The target is an RNA polymerase alpha subunit C-terminal domain-containing protein from Bacteroidota.

Target sequence: MHLTGINVRLYICLNNKAMKETKSTHVFDKLSKPARRALANAGINNLQELSKLTEKEFMKLHGIGKSTLATLRIAMEEKGILFAG

Starting nanobody, numbered sequentially along the chain: QVQLQESGGGLVQPGGSLRLSCAASGFTISNYAMSWVRQAPGEGREWVSSIEAGEGDTYYADSVKGRFTIARDNVKNTLYLLMDSLKSDDTAVYYCAKIDRGPGGTPLEYYWGQGTQVTVSS

A model of the two together, with the target as the first chain:
């Protein structure tokens, strides 16, 4: 395919941007309403903020159970984000 | 057999820059999420930045966003942390970390090296 009218680098860049718009990656949307409420009440809105807590501190939050932790651990592993130590 | 060796730390003035390196052996770094964590004197370890396996989406702690850049060289099997606009609060030992799943997916296994000291002082 000859793309001499449009720079090949520009064409690839535009297509990559369009492809990324279709993905949802917000893990908090997958949680139950009680868990989402618990996170909001604690002021935790994303995984980066979650990394400020130790795992023990996180598990002490009211409304946070083992199922919520398991879901968030998977997302944190994928992104390389770690609880505090 | 997994080995991570950090280097590139040193003493630098506020506003200065450093590039940290993490040479990996025993595994291919592009197959795993890789992270930088740091530990300041008297504090616990704090996640700083990470890069996903594969296409390599990147993430940063709020405290370093806009100042630090994580990068990966898959040919050299080496992870980097480019640190700009350094502040005294960035003083810490910096560790490269590999995140791996244990048997059955839990508990998580974390591998890291000996660390490299970054000291930011006037």
């Amino acid at each position: 395919m000859h793309l001499t009218g449009i720079n090949v680098r520009l064409y690839i860049c535009l297509n990559n941007k369009a492809m990324k718009e279709t993905k949802s990656t917000h893990v908090f949307d997958k949680l139950s309403k009680p868990a989402r409420r618990a996170l909001a009440n604690a002021g935790i809105n994303n995984l980066q903020e979650l990394s400020k807590l130790t795992e023990k501190e996180f598990m002490k939050l009211h409304g946070i159970g083992k199922s919520t932790l398991a879901t968030l651990r998977i997302a944190m592993e994928e992104k390389g984000i770690l609880f505090a130590g | 057999q997994v080995q991570l060796q950090e280097s590139g730390g040193g003493l630098v003035q506020p506003g200065g820059s450093l590039r940290l390196s993490c040479a990996a052996s025993g595994f291919t770094i592009s197959n795993y999420a890789m992270s930088w964590v740091r530990q300041a004197p008297g504090e616990g370890r704090e996640w700083v930045s990470s890069i996903e396996a594969g296409e390599g989406d990147t993430y940063y702690a709020d405290s370093v966003k806009g100042r630090f850049t994580i990068a990966r060289d898959n040919v050299k099997n080496t992870l980097y942390l480019l640190m700009d606009s350094l502040k005294s609060d960035d003083t810490a030992v910096y560790y490269c970390a590999k995140i791996d799943r244990g048997p059955g997916g839990t508990p998580l296994e974390y591998y890291w090296g000996q660390g490299t000291q970054v000291t930011v002082s006037s």

All structures and outcomes here are computed, and none has been confirmed by experiment.

Trial 1, S50R/L108V, sends predicted binding sharply downward. In the parent sequence, binder Ser50 in CDR2 hydrogen-bonds to the target backbone at Lys79 and rests against Gly80, while binder Leu108 in CDR3 touches target Glu77. The variant cannot be placed reliably on the target. Arginine may be too large for a site so close to the backbone, though the valine could also contribute.

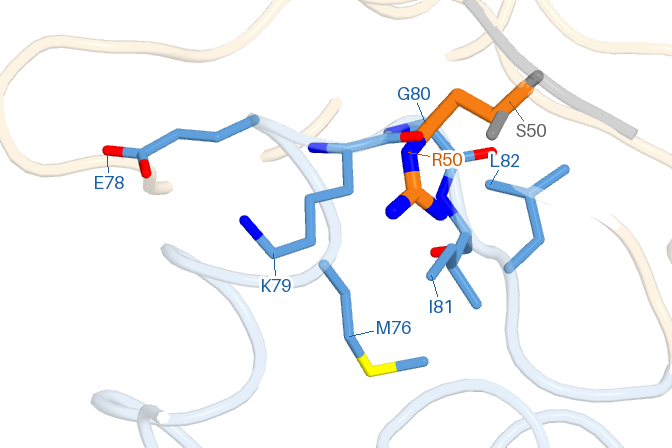
S50R near target Lys79, Gly80 and Ile81, with the old side chain gray, the new one orange and target residues blue. Here and below, any dashes link polar atoms that lie close in one sampled model; the description keeps to bonds found in a majority of the models.

In trial 2, I99M/L108A is expected to improve binding, and both mutations enter the parent sequence. In CDR3, Met99 keeps isoleucine's contacts with target Glu77 and Gly80 but loses Leu82. Binder Ala108 still touches target Glu77 and adds a backbone hydrogen bond to it. The binder shifts, bringing its Tyr59 against target Gln48. A smaller residue at 108 may let the loop settle closer, but neither mutation is tested alone.

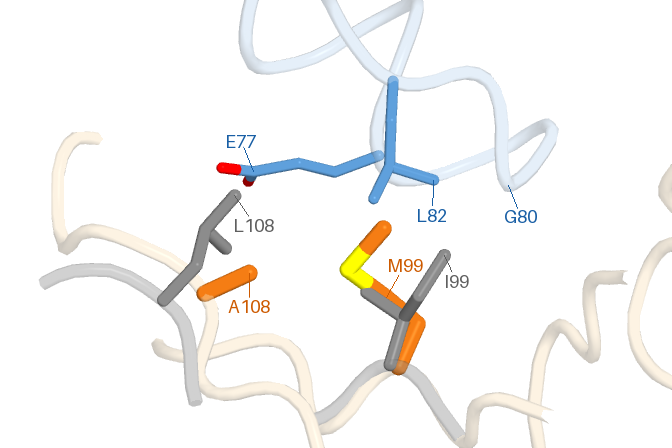
I99M/L108A with target Glu77, Gly80 and Leu82.

Trial 3, S50D/Y59F, brings a large predicted loss in complex formation, leaving no dependable model of the complex. Aspartate puts a negative charge where binder Ser50 bonds to the backbone of target Lys79, a plausibly poor match. Phenylalanine removes the hydroxyl of binder Tyr59, which lies against target Gln48, Lys79 and Ile81. Either change could be responsible.

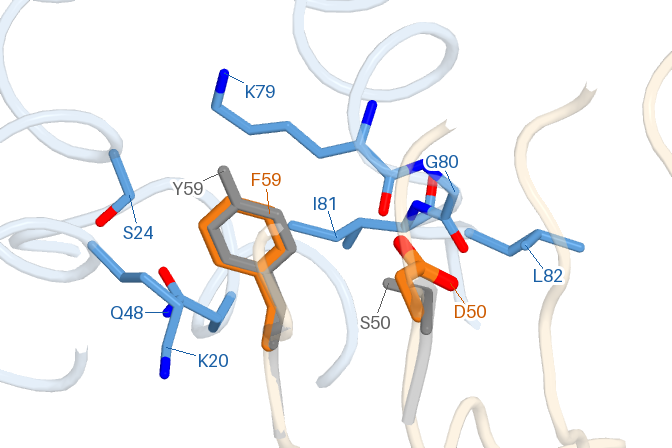
S50D/Y59F with target Gln48, Lys79, Gly80 and Ile81.

The R101H/Y110V variant of trial 4 is modelled as a much weaker binder than the parent sequence. Before mutation, CDR3 Arg101 forms a salt bridge with target Glu78, and binder Tyr110 leans on target Leu82. The variant's position is uncertain, but a shorter, mostly neutral histidine would struggle to keep the bridge, and valine lacks the reach of the ring.

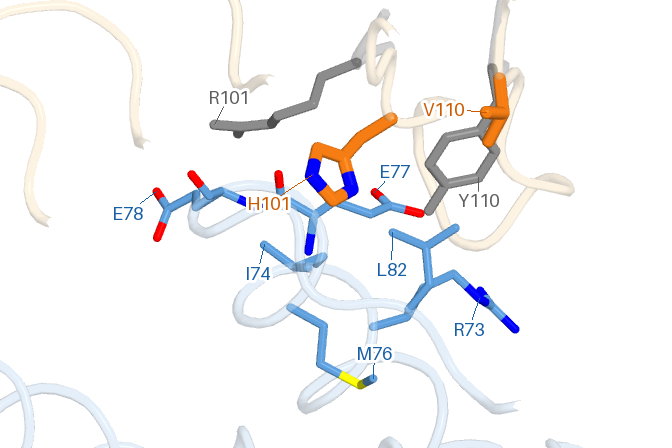
R101H/Y110V with target Glu77, Glu78 and Leu82.

With G105F in trial 5, the binder is expected to bind about as tightly as before. CDR3 Gly105 has no consistent contact, whereas phenylalanine reaches target Ala70. As the binder shifts, its Met99 meets target Leu82 and its Arg101 meets target Ile74, but its Tyr59 leaves target Gln48. The added packing brings no clear benefit, and glycine stays.

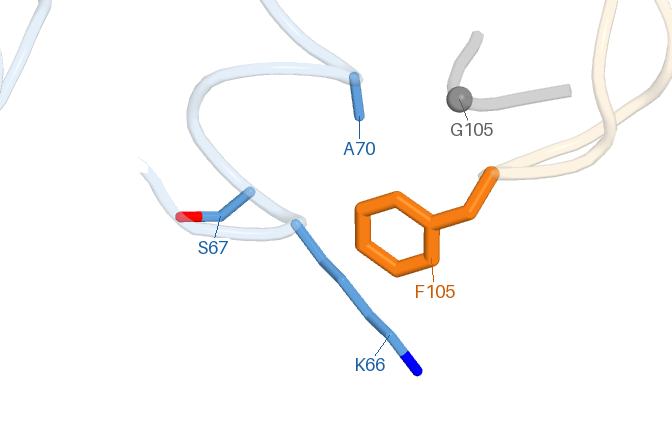
G105F with target Lys66, Ser67 and Ala70.

For E52D in trial 6, the computed interface binds much the same. CDR2 Glu52 forms a salt bridge with target Lys79, while the shorter aspartate only grazes target Glu78 and Lys79 in a shifted complex. This suggests that the bridge adds little, as is common when water competes for the charges. The parent sequence keeps Glu52.

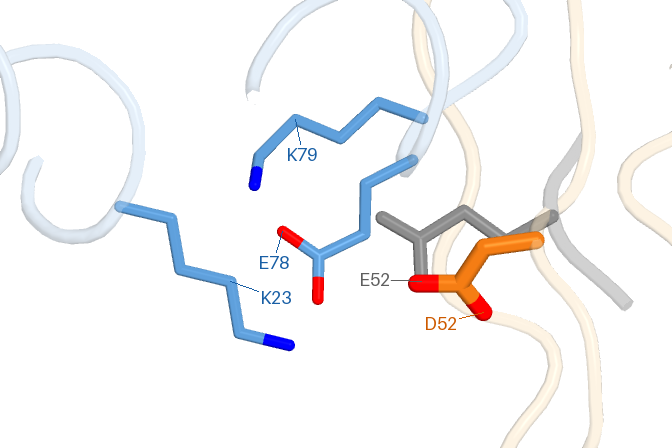
E52D with target Lys23, Glu78 and Lys79.

Trial 7, D57N/M99L, moves predicted binding upward, and both mutations are carried forward. CDR2 Asp57 rests on target Lys20, which asparagine hardly reaches. Binder Leu99 retains methionine's contact with target Glu77 but loses Gly80. The binder also moves, separating its Tyr59 from target Gln48 and breaking the salt bridge from its Asp62 to target Lys52. These lost contacts do not explain the gain.

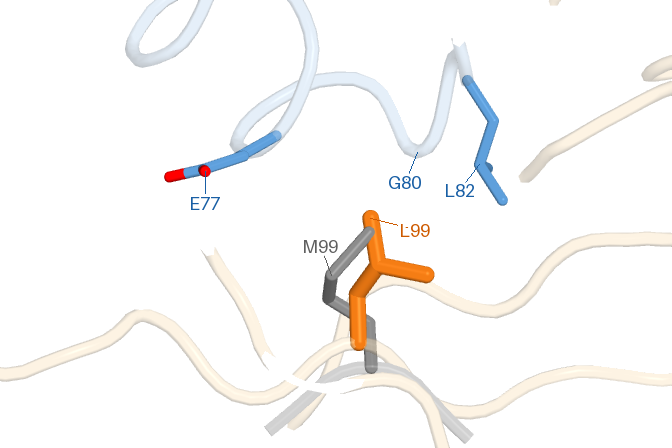
M99L with target Glu77, Gly80 and Leu82.

In trial 8, S50T/Y59R is expected to weaken binding greatly, and no reliable binding arrangement emerges. Threonine keeps the hydroxyl of binder Ser50 but adds a methyl group that may crowd target Lys79 and Gly80. Arginine replaces the ring of binder Tyr59, here against target Glu21, Ser24, Lys79 and Ile81, with a flexible, charged chain. Their effects cannot be separated.

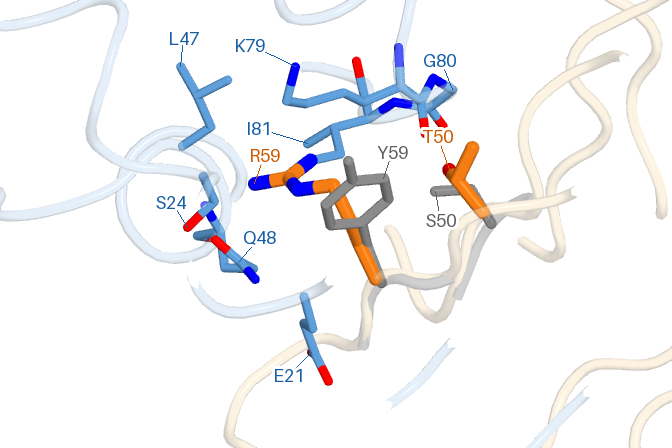
S50T/Y59R with target Glu21, Ser24, Lys79, Gly80 and Ile81.

Trial 9, L99I, yields a predicted gain in complex formation and joins the parent sequence. Binder Leu99 touches only target Glu77, whereas isoleucine, the starting residue, also reaches Gly80 and Leu82. The two side chains are the same size, so branching nearer the backbone probably fits this surface better. The accompanying shift restores the bridge from binder Asp62 to target Lys52 and removes the backbone hydrogen bond from binder Ala108 to target Glu77.

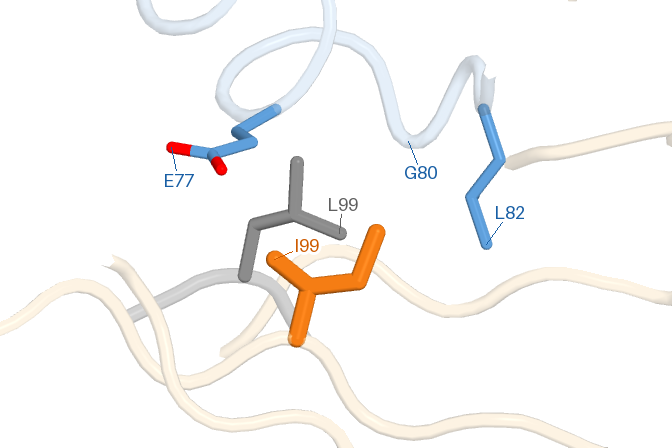
L99I with target Glu77, Gly80 and Leu82.

The Y59L/Y110F variant of trial 10 is predicted to be a weaker binder than the parent sequence. Binder Leu59 keeps target Lys79 but loses Ile81. Binder Phe110 stays on target Leu82 but gives up tyrosine's hydrogen bond and packing with Glu77, and binder Ile99 comes away from target Leu82. The ring at 59, the hydroxyl at 110 or both may therefore matter.

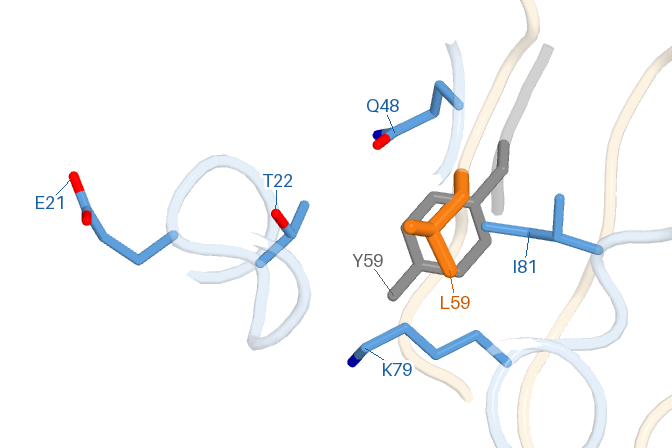
Y59L with target Gln48, Lys79 and Ile81.

With S35A/N57L in trial 11, binding is expected to be about as tight, and neither mutation is kept. CDR1 Ser35 hydrogen-bonds to the backbone of target Gly80, while alanine merely brushes Gly80 and Leu82. Neither residue at binder position 57 makes a lasting contact. Binder Arg101 gains a salt bridge with target Glu78, which may offset the missing hydrogen bond, or that bond may be worth little.

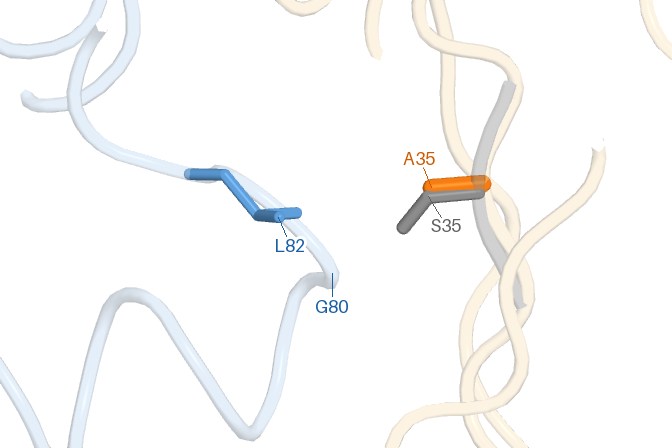
S35A with target Gly80 and Leu82.

For T106E in trial 12, the modelled interface binds essentially no differently. Neither threonine nor glutamate at this CDR3 position consistently meets the target, so the new charge appears to have no partner. Threonine remains in the parent sequence.

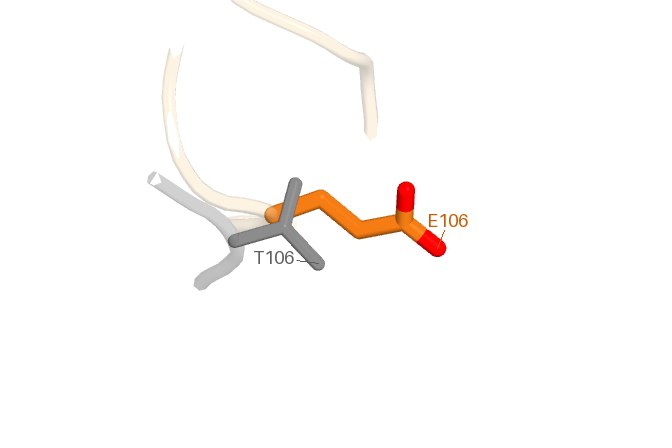
T106E, with no target residue near enough to be drawn.

Trial 13, R101N, drives predicted binding steeply downward. Binder Arg101 now lies against target Glu77 and forms a salt bridge with it, and the asparagine variant has no well-defined placement. This single mutation isolates the position and suggests that arginine's charge, reach or both are needed at the acidic end of the target helix.

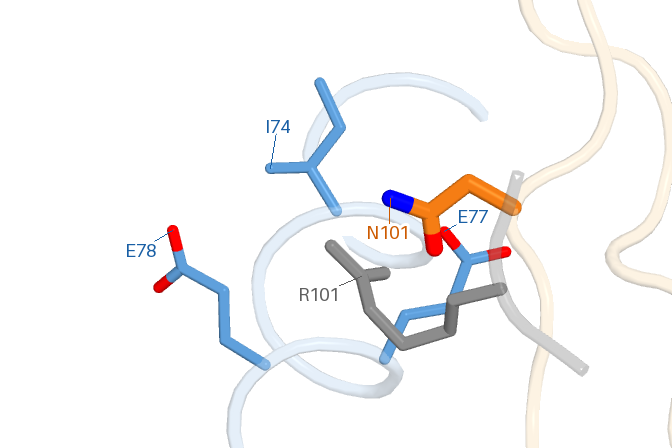
R101N with target Ile74, Glu77 and Glu78.

In trial 14, R101V is expected to weaken binding severely, again without a trustworthy complex. Valine is short and nonpolar, and cannot replace the salt bridge to target Glu77. Since polar and hydrophobic replacements fare alike, the likely cause is the loss of the long, positive side chain.

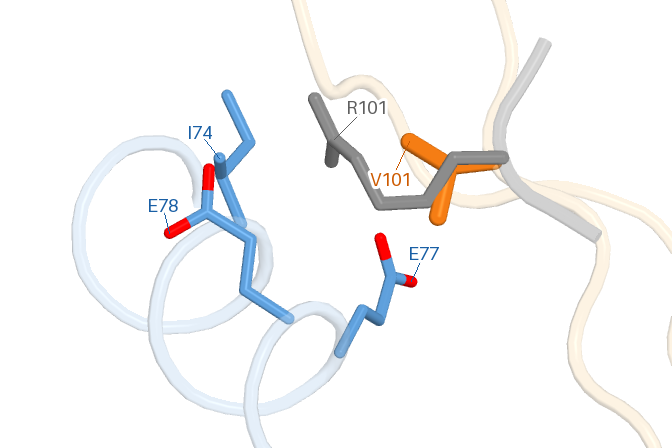
R101V with target Ile74, Glu77 and Glu78.

Trial 15, G54E/E55L, makes no appreciable difference to predicted complex formation and is not carried forward. Neither CDR2 position has a stable target contact before or after mutation. The binder shifts and its Asp62 loses the salt bridge with target Lys52, which suggests that this bridge is dispensable.

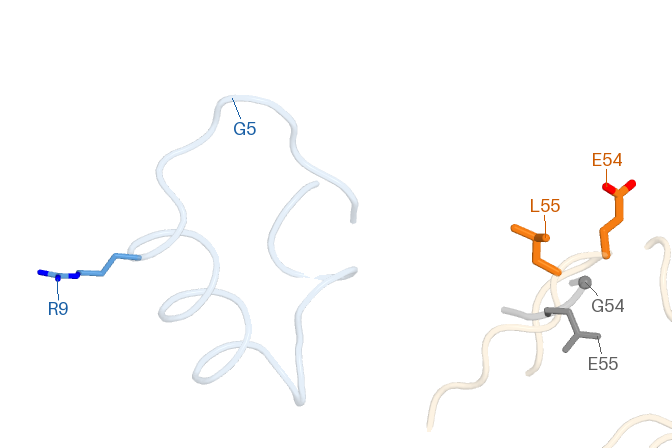
G54E/E55L with target Gly5 and Arg9.

The S35I/I99M variant of trial 16 is computed to bind more weakly than the parent sequence. Binder Ile35 touches target Gly80 but cannot make serine's hydrogen bond, and binder Met99 keeps target Glu77 while losing Gly80 and Leu82. The complex shifts, breaking the bridge from binder Glu52 to target Lys79 and the packing of binder Tyr59 and Arg101 against target Ile81 and Glu77, respectively. Extra bulk at 35, a poorer shape at 99 or both may unseat the binder.

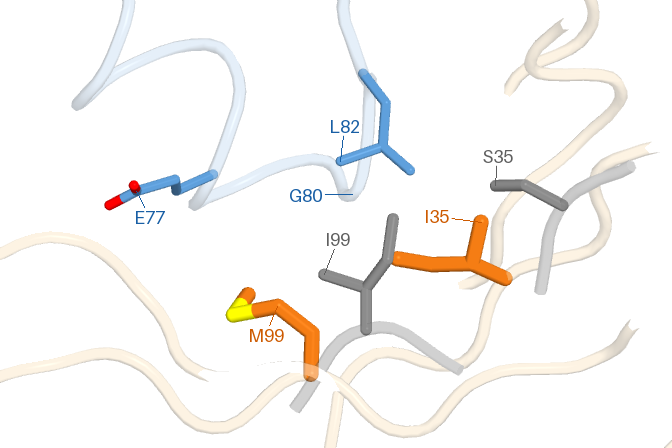
S35I/I99M with target Glu77, Gly80 and Leu82.

With I99L/R101N in trial 17, the binder is expected to bind far less tightly, and its position on the target is unresolved. The mutations replace the isoleucine that spans target Glu77, Gly80 and Leu82 and the arginine that pairs with Glu77. R101N alone causes a large predicted loss, so it could account for this result.

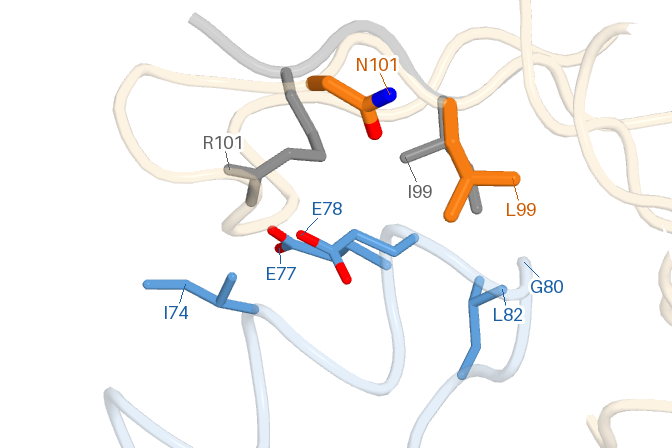
I99L/R101N with target Glu77, Glu78, Gly80 and Leu82.

The best design in the series is that of trial 9, which differs from the start by D57N/L108A and is predicted to bind far better.

Final sequence: QVQLQESGGGLVQPGGSLRLSCAASGFTISNYAMSWVRQAPGEGREWVSSIEAGEGNTYYADSVKGRFTIARDNVKNTLYLLMDSLKSDDTAVYYCAKIDRGPGGTPAEYYWGQGTQVTVSS

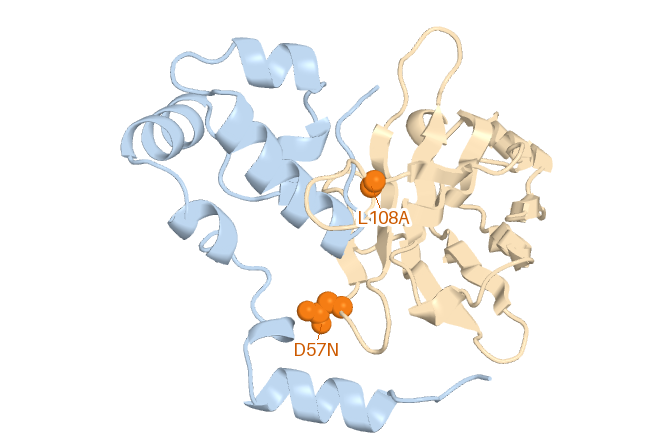
The final complex, with the target pale blue, the binder pale orange and the side chains changed by D57N/L108A as orange spheres.

The predictions favor a binder that covers the target's helix end and adjoining loop, from Glu77 to Leu82. On the binder, the clearest preferences are a long, positive arginine at 101 and isoleucine over leucine at 99. Paired mutations give less direct support to a small serine at 50, tyrosines at 59 and 110, and the combination of Asn57 with a compact Ala108. The framework makes untested contacts too: binder Trp47 lies against target Gln48, Ser51, Ile81 and Leu82 and bonds to the Gly80 backbone, binder Trp112 touches target Leu82, and binder Arg45 shares a backbone hydrogen bond with target Gly85.

The predictions argue against short, neutral residues at binder position 101 and, more tentatively, against bulk or charge at 50, bulk at 35 and loss of the tyrosines at 59 and 110. The changes tried at binder positions 52, 54, 55, 105 and 106 are tolerated but offer no predicted gain.